# Reviewing a minibinder for a Halomonadaceae glycosyltransferase

The target was a glycosyltransferase from Halomonadaceae, or possibly one domain of it.

Target sequence: MTHVTAIHQFHHGVDIGDGVTNSMLFIRKLLRSMGFKSEIFAVNIPSRLQSVVKPYHGLEAYSADTTRLLQHHSMGHELGEWINKLAIPRVLVYHNITPSEFFSPGSDYRRYAELGREQLRQWRESFEGMIAVSEYNAEDLAELGYAREQVSVIPLLVDMDNLGTSEPPRPALSQTLHPSLHVRPALLFVGRIVENKRQHLLLEMLWYLHRMSEPNQQPLPMLILAGGGDTTPYGHFIRQRAHQLHLDDSLIMPGKVDDQLLQALYQHSDAFVCASAHEGFGMPLLEAMVAGCPVVAMNTSNIPHTLGEGGLVLNEQDPATMAAAVGLMLEDSALRRSVLEGQHRSLGRYQPSLLAEQLKSWLHTTLNITPPGSTTDVQGS

Starting design, a 65-residue minibinder: NAKILKKMIKREAKVLEKMFGGEVDLEFEEDDDDDDDDEETVKKLEKKLKKLFKIYKKKLKKRNK

Co-folded model of the target and the binder:
Amino acid sequence: MTHVTAIHQFHHGVDIGDGVTNSMLFIRKLLRSMGFKSEIFAVNIPSRLQSVVKPYHGLEAYSADTTRLLQHHSMGHELGEWINKLAIPRVLVYHNITPSEFFSPGSDYRRYAELGREQLRQWRESFEGMIAVSEYNAEDLAELGYAREQVSVIPLLVDMDNLGTSEPPRPALSQTLHPSLHVRPALLFVGRIVENKRQHLLLEMLWYLHRMSEPNQQPLPMLILAGGGDTTPYGHFIRQRAHQLHLDDSLIMPGKVDDQLLQALYQHSDAFVCASAHEGFGMPLLEAMVAGCPVVAMNTSNIPHTLGEGGLVLNEQDPATMAAAVGLMLEDSALRRSVLEGQHRSLGRYQPSLLAEQLKSWLHTTLNITPPGSTTDVQGS
Amino acid sequence: NAKILKKMIKREAKVLEKMFGGEVDLEFEEDDDDDDDDEETVKKLEKKLKKLFKIYKKKLKKRNK
Repeated sequence: MTHVTAIHQFHHGVDIGDGVTNSMLFIRKLLRSMGFKSEIFAVNIPSRLQSVVKPYHGLEAYSADTTRLLQHHSMGHELGEWINKLAIPRVLVYHNITPSEFFSPGSDYRRYAELGREQLRQWRESFEGMIAVSEYNAEDLAELGYAREQVSVIPLLVDMDNLGTSEPPRPALSQTLHPSLHVRPALLFVGRIVENKRQHLLLEMLWYLHRMSEPNQQPLPMLILAGGGDTTPYGHFIRQRAHQLHLDDSLIMPGKVDDQLLQALYQHSDAFVCASAHEGFGMPLLEAMVAGCPVVAMNTSNIPHTLGEGGLVLNEQDPATMAAAVGLMLEDSALRRSVLEGQHRSLGRYQPSLLAEQLKSWLHTTLNITPPGSTTDVQGS
Repeated sequence: NAKILKKMIKREAKVLEKMFGGEVDLEFEEDDDDDDDDEETVKKLEKKLKKLFKIYKKKLKKRNK
């Protein structure tokens, strides 16, 4: 058997801050620490990534004897026939495809979501191995005809050590966003302002929470919806809804925020709230847990799998129920501490050293691949 | 989690009592078995919470105008 020395990666698109791109960068770090050559290949490469990501045609130069390819999949794309013609044996890394019903009928996004699922069905026999980033996504593959016992779950999503910061303390939110945050609790959601994130349910939750807070003369919480898309039709609907609910002075929509403000939001908010109908992995959930921000989320899609023991995960999709849970979280310090302890335990699943061992073991067990620097104790774990 | 659901029910029943002067007739009796996290107990408590919020929504709607 020829010795594998390179494990490369492909995804049709890459972008700064993109979850799949961050996953590929993390995986490359792990593979290189084991002694493999590893490069990332994509179709459209933004200028800021051209020093770290290579054009996809470069994959045509590699030998099947010494090279394997991690094929990341999160949406349909036009290179399905091209990738099947590569000589390199391929491994599926499945991240998630948003269900097509969350996209407008006739839209390109709906078409590519449907294509992506069809490509997975057609590729059932095409891979040397399959990795899903969560149990939810492994079950999603099973529904598409993959043998569940052949799908391994390894959450190779991000270098968790890079999510936290040792940066200097951040200014209070009252100084950077709204003076009332000196007194009023801050409820945070981070994500694009789009229908499947259901930010309108968070507004309804806020309305109920205000009604529940007023009889006790407690400061009325504010809701912060960080993320792009605030100027789209749905973003305008959110602002109009806030006006109808008399919540104009309790809603902050800052748009996309820089990394410093984002870290301050996670660190200083009193709760992270999530009513999404669908999340891929839900990276903001992980970021909230790393920052020690207690999470309250609805039980949909990947959310309970991402959170594990962390957060309060609600079976009811009702905004009033969510408001009651948030109210209790804000008031009951013992509950809040218990939730944070569960979040801390849950983060153990994402430790880079654990994930490195899982990947190394998987390569050996599933693909019969041993790292080229296998005297062990070379840099990296 | 049954303990968390019981705390939510108790807190919100108290809020309703405060808002509407104790006119909420909700059968709110704790049972030691209600602390079990089995599926049947959790569903029972979720049902009680839904009932409480149905009353809450109705009374808020009447009061809002």

All structures and changes in binding described here came from prediction, not from measurement.

## I4V and E29L

Replacing I4 in the binder's first helix with valine, and E29 in its loop with leucine, gave a predicted gain over the starting design. The start could not be placed on the target with confidence, whereas this variant could. The slightly smaller V4 only grazed the target's L328 and L335, and L29 made no consistent contact with the target. These sparse contacts did not explain the gain, but both replacements were carried forward in the running best.

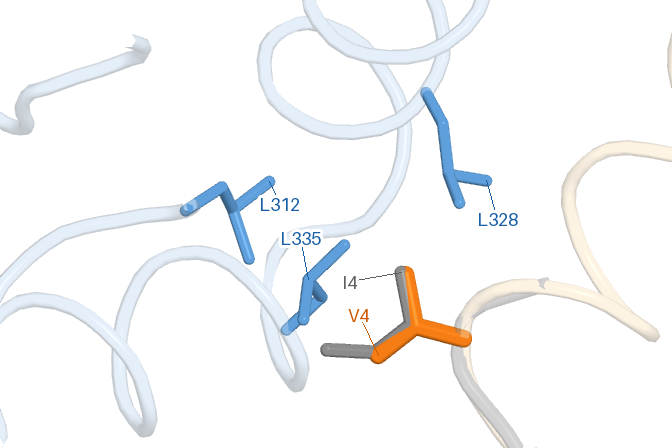
I4V is shown near target L312, L328 and L335, with the old side chain gray, the new one orange and the target's residues blue. These views use one predicted model apiece and draw its polar contacts as dashes; the description keeps to bonds found in a majority of the models.

## R11E, K18F and Y56R

R11E and K18F in the first helix, with Y56R in the second, produced a large predicted loss. In the running best, R11 lay against the target's G327 and L328 and formed a salt bridge with E331. K18 rested on target P215 and hydrogen-bonded to N216, while Y56 packed against M212.

The variant had no reliable pose, so the reasons could only be inferred. Glutamate may have been repelled by E331, phenylalanine lacked a side-chain donor for N216, and arginine brought a charge to a nonpolar contact. None of the replacements was kept.

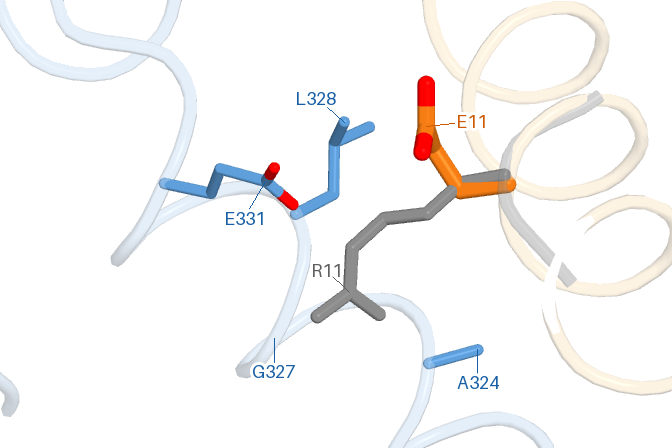
R11E is laid onto the earlier design's pose beside target A324, G327, L328 and E331.

## V4Y, K7Q and F53Q

Predicted binding was sharply reduced by V4Y, K7Q and F53Q, and the variant was set aside. Binder K7 had packed against the target's L328 and paired with D332, a salt bridge that neutral glutamine could not reproduce. F53, in the second helix, had covered target M212, A320, T321 and A324, a largely nonpolar patch that probably suited an amide poorly. Tyrosine also added bulk where V4 had only brushed the surface. No dependable pose remained to show which change mattered most.

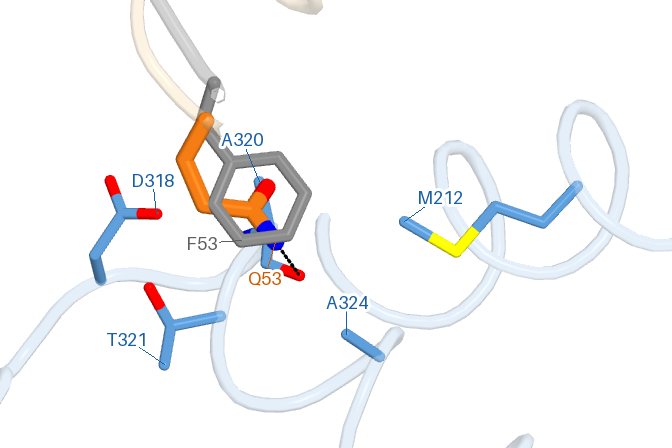
F53Q is shown with target M212, D318, A320, T321 and A324.

## V15L and F53I

The pairing of V15L with F53I brought a large predicted gain. In the first helix, V15 had packed against the target's M212, and the longer leucine reached P215 as well. In the second, I53 kept only A320 from the broad patch that phenylalanine had covered.

Contacts also appeared elsewhere. Binder K18 hydrogen-bonded to the backbone of target P215, Y56 packed against Y208, and K57 met A320. A smaller residue at 53 may have let the second helix settle closer while leucine extended the first helix's reach, although neither was tested alone. This variant became the running best.

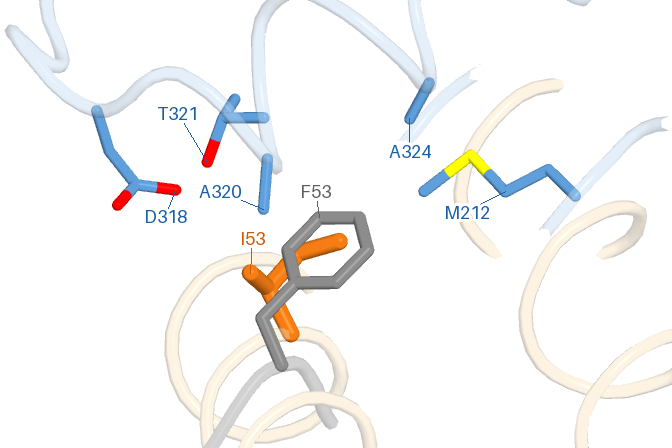
F53I is shown among target M212, D318, A320, T321 and A324.

## R11A and K50H

With R11A and K50H, predicted binding was reduced. Alanine gave up arginine's salt bridge to target E331 and its packing on G327, and only skimmed L328. In the second helix, K50 had lain against the target's loop residue E316, which the shorter histidine hardly reached.

Other binder residues lost packing too: K7 with target L328, E12 with M212, and K18 with P215. Shortening these side chains seemed to loosen the wider interface, and both replacements were dropped.

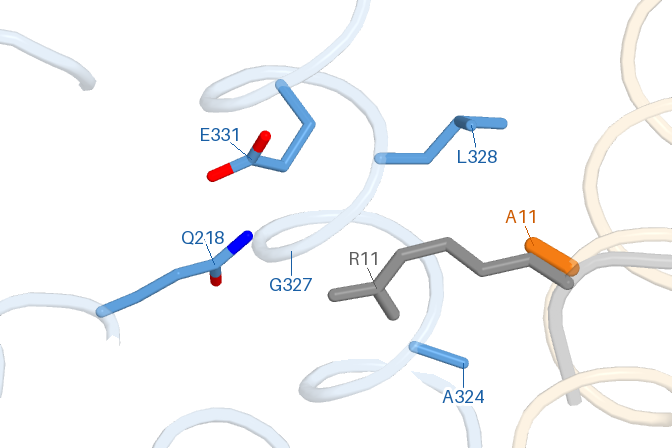
R11A is shown with target Q218, A324, G327, L328 and E331.

## M8Y and R11E

A large predicted loss followed M8Y and R11E, both in the first helix. The flexible M8 had fitted against the target's helical A324 and A325, where a rigid tyrosine ring may have been hard to accommodate. Glutamate at 11 again exchanged a salt bridge with E331 for likely repulsion. The variant could not be positioned reliably, leaving both explanations tentative, and the running best stood.

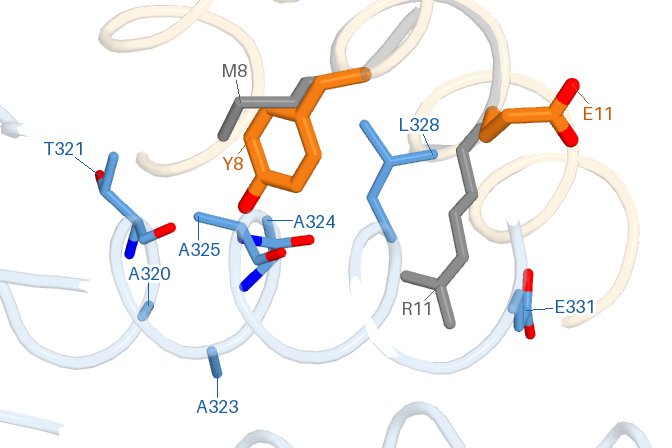
M8Y and R11E are laid onto the earlier design's pose near target T321, A324, A325, L328 and E331.

## E12K, L49Q and I53L

Combining E12K, L49Q and I53L greatly reduced predicted binding and left no trustworthy pose. Binder E12 had packed against target M212 and A324 without forming a salt bridge. In the second helix, L49 had lightly touched T321 and I53 had rested on A320.

Lysine reversed a charge beside nonpolar residues, glutamine made a marginal contact polar, and leucine moved the branch point of the side chain at 53. The earlier contacts did not single out a cause, and all three replacements were discarded.

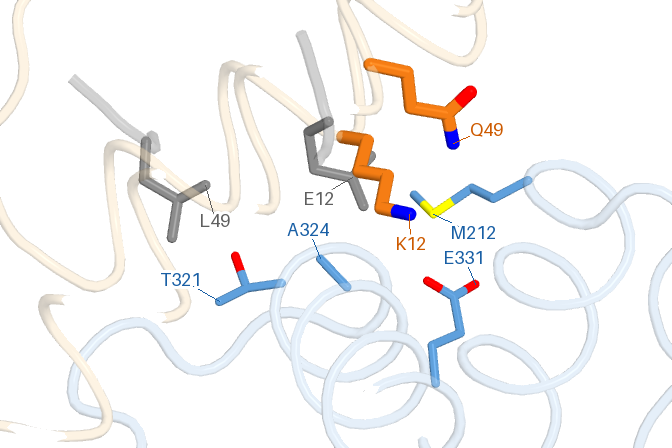
E12K and L49Q are shown with target M212, T321, A324 and E331.

## E46D and K57I

E46D and K57I, both in the second helix, led to a large predicted loss. E46 had packed against and hydrogen-bonded to N315 in a target loop. Aspartate, one carbon shorter, kept the charge but made no lasting contact. Isoleucine preserved K57's packing on target Y208 and A320 but could not form its salt bridge with D318.

Nonpolar packing thus survived while polar links to the loop disappeared, suggesting that reach and charge mattered here. Neither replacement was retained.

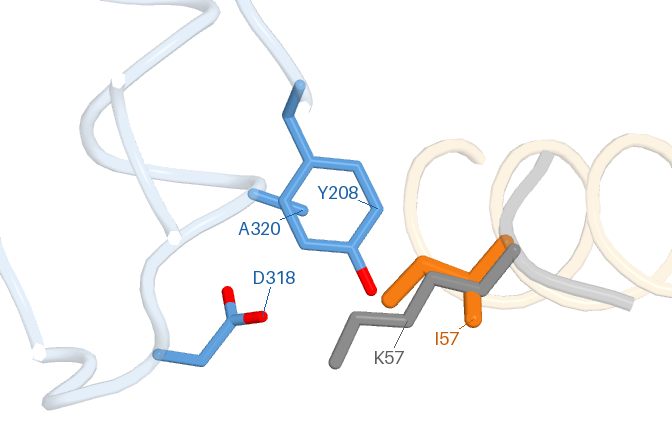
K57I is shown beside target Y208, D318 and A320.

## R11M, K18L and Y56I

Predicted binding fell steeply with R11M, K18L and Y56I, which were not carried forward. Methionine could in principle pack against target G327 and L328 as R11 had, but offered no charge for E331. Leucine could not make K18's hydrogen bonds to N216 and the P215 backbone. Isoleucine removed the ring that Y56 had laid against Y208 and M212. With no credible pose, the loss could not be apportioned among them.

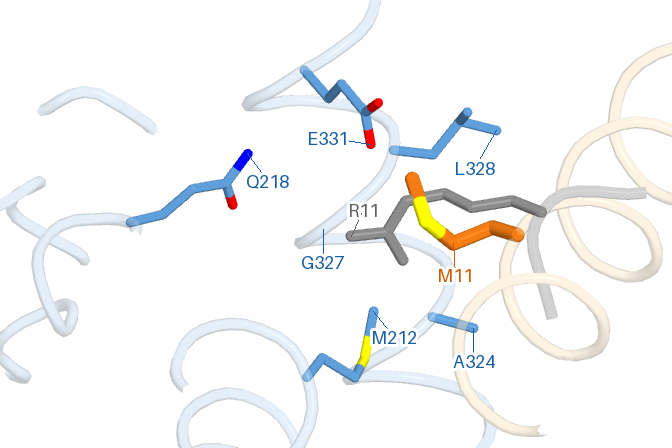
R11M is shown with target M212, Q218, A324, G327, L328 and E331.

## V4N, K50H and Y56D

The variant carrying V4N, K50H and Y56D showed a large predicted loss and could not be placed with confidence. In the running best, V4 packed against L312 on a target strand, K50 against E316, and Y56 against Y208 and M212. Asparagine and aspartate put small polar groups at hydrophobic contacts, where shedding water would probably be costly. Histidine again shortened the reach toward E316. The running best was unchanged.

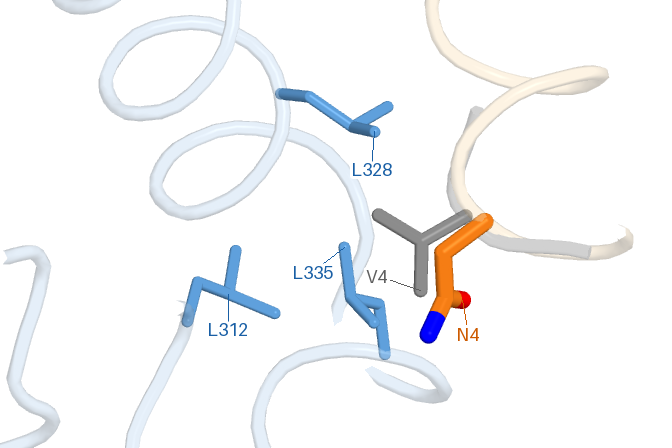
V4N is laid onto the earlier design's pose near target L312, L328 and L335.

## R11F, D33V and Y56F

R11F, the loop replacement D33V and Y56F together improved predicted binding. Phenylalanine at 11 lost the salt bridge but packed against target A324, G327, L328 and E331. The short alanine and absent glycine side chains plausibly left room for a flat ring on this helix.

F56 retained tyrosine's contacts with Y208 and M212, suggesting that the hydroxyl was dispensable. Position 33 had no stable target contact before or after. Meanwhile, binder E12 lost its packing on M212 and A324, and K18 its hydrogen bond to the P215 backbone. F11 offered the most visible explanation for the gain, though it was not isolated, and all three replacements entered the running best.

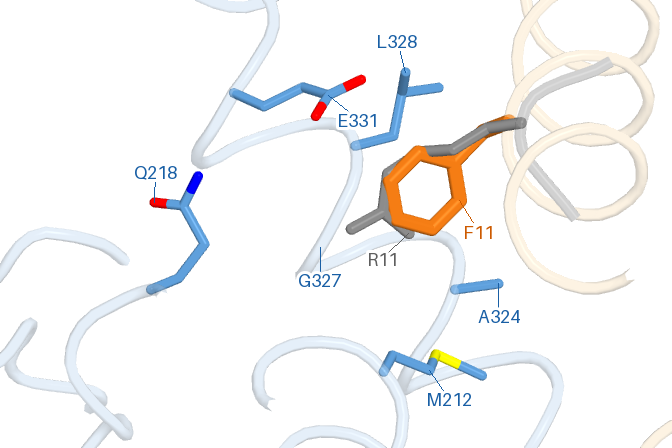
R11F is shown with target M212, Q218, A324, G327, L328 and E331.

## F56Y and K57L

Restoring tyrosine with F56Y while introducing K57L caused a large predicted loss, with no reliable pose. F56 had packed against target Y208 and M212, and K57 against Y208 and A320 while pairing with D318. Tyrosine had been accommodated in earlier designs, so losing the lysine and its salt bridge was the likelier cause. The variant was not kept.

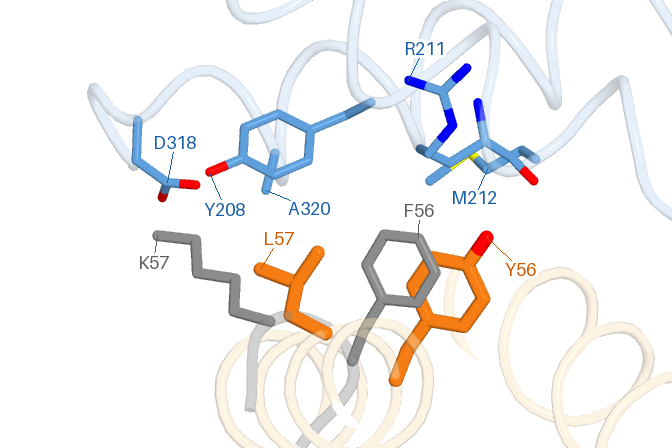
F56Y and K57L are shown with target Y208, R211, M212, D318 and A320.

## K57R and N64F

Predicted binding was greatly reduced by K57R and N64F. Arginine kept the packing on target Y208 and A320 and the salt bridge with D318. Near the end of the second helix, N64 had just brushed W207, whereas phenylalanine packed against W207 and R211. Binder K18 regained its hydrogen bond to the P215 backbone, while F11 lost contact with A324.

These contacts did not account for so large a loss. The bulkier residues may have shifted the binder unfavorably, and both were dropped.

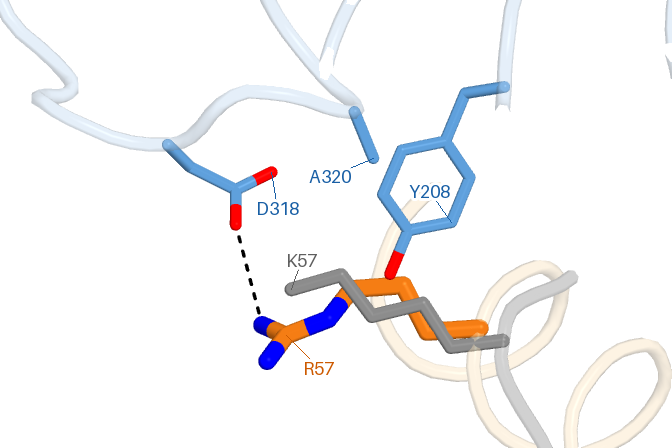
K57R is shown beside target Y208, D318 and A320.

## L15P and L60A

L15P and L60A resulted in a large predicted loss. Proline still touched target M212 and P215, but it lacks the backbone hydrogen a helix needs and probably strained the first helix. In the second, L60 had packed against target W207, Y208 and R211, and alanine no longer reached Y208.

Binder E46 also lost its hydrogen bond to N315. New packing of E12 on M212 and F56 on R211, and a salt bridge from K50 to E316, evidently did not compensate. The running best stayed in place.

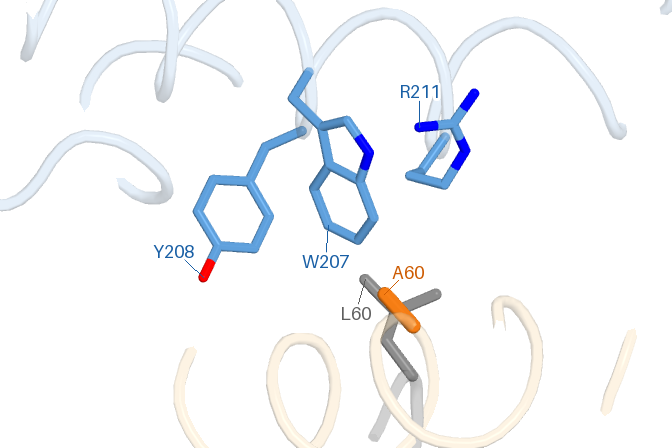
L60A is shown with target W207, Y208 and R211.

## E12M

On its own, E12M in the first helix gave a predicted gain. Glutamate had only grazed the target's M212 and A324, whereas methionine packed against both. A flexible, uncharged side chain probably suited this nonpolar spot between target helices better than a carboxylate did. The gain could be assigned to this one replacement, which was carried forward.

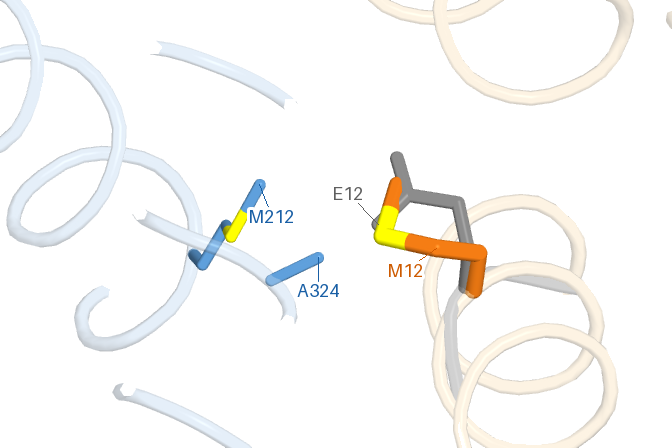
E12M is shown with target M212 and A324.

## The final design

The E12M variant was the best overall, with a confidently modelled interface and a large predicted gain over the start. It carried I4V, R11F, E12M, V15L, E29L, D33V, F53I and Y56F.

Final sequence: NAKVLKKMIKFMAKLLEKMFGGEVDLEFLEDDVDDDDDEETVKKLEKKLKKLIKIFKKKLKKRNK

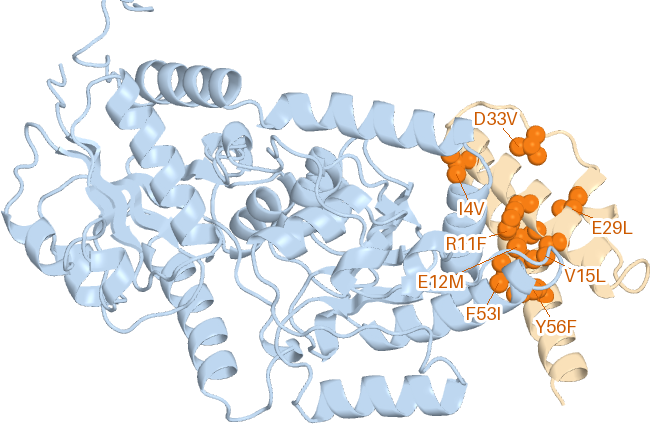
The whole final complex is shown with the target pale blue, the binder pale orange and side chains that differ from the start as orange spheres.

## What the predictions favored

The predictions favored a hydrophobic face spread over both binder helices. On the first, V4 met target L312, while M8 and F11 covered the helix around A324 and L328. M12 and L15 packed against M212, with L15 and M19 reaching P215. On the second, a compact I53 sat on A320 and T321, an aromatic F56 on Y208 and M212, and L60 on W207, Y208 and R211.

Around that face, the favored designs kept long polar side chains: binder K7 for target D332, K18 for N216, E46 for N315, K50 for E316 and K57 for D318.

Predicted losses accompanied glutamate at binder position 11, polar residues at 4 and 53, nonaromatic residues at 56, proline at 15, shorter side chains at 46, 50 and 60, and every replacement tried for K18 or K57. Even conservative changes such as I53L and K57R appeared in losing variants. These all came in combinations, so they were grounds for caution rather than separate rules. The best-isolated preference was for methionine over glutamate at 12, facing the target's M212 and A324.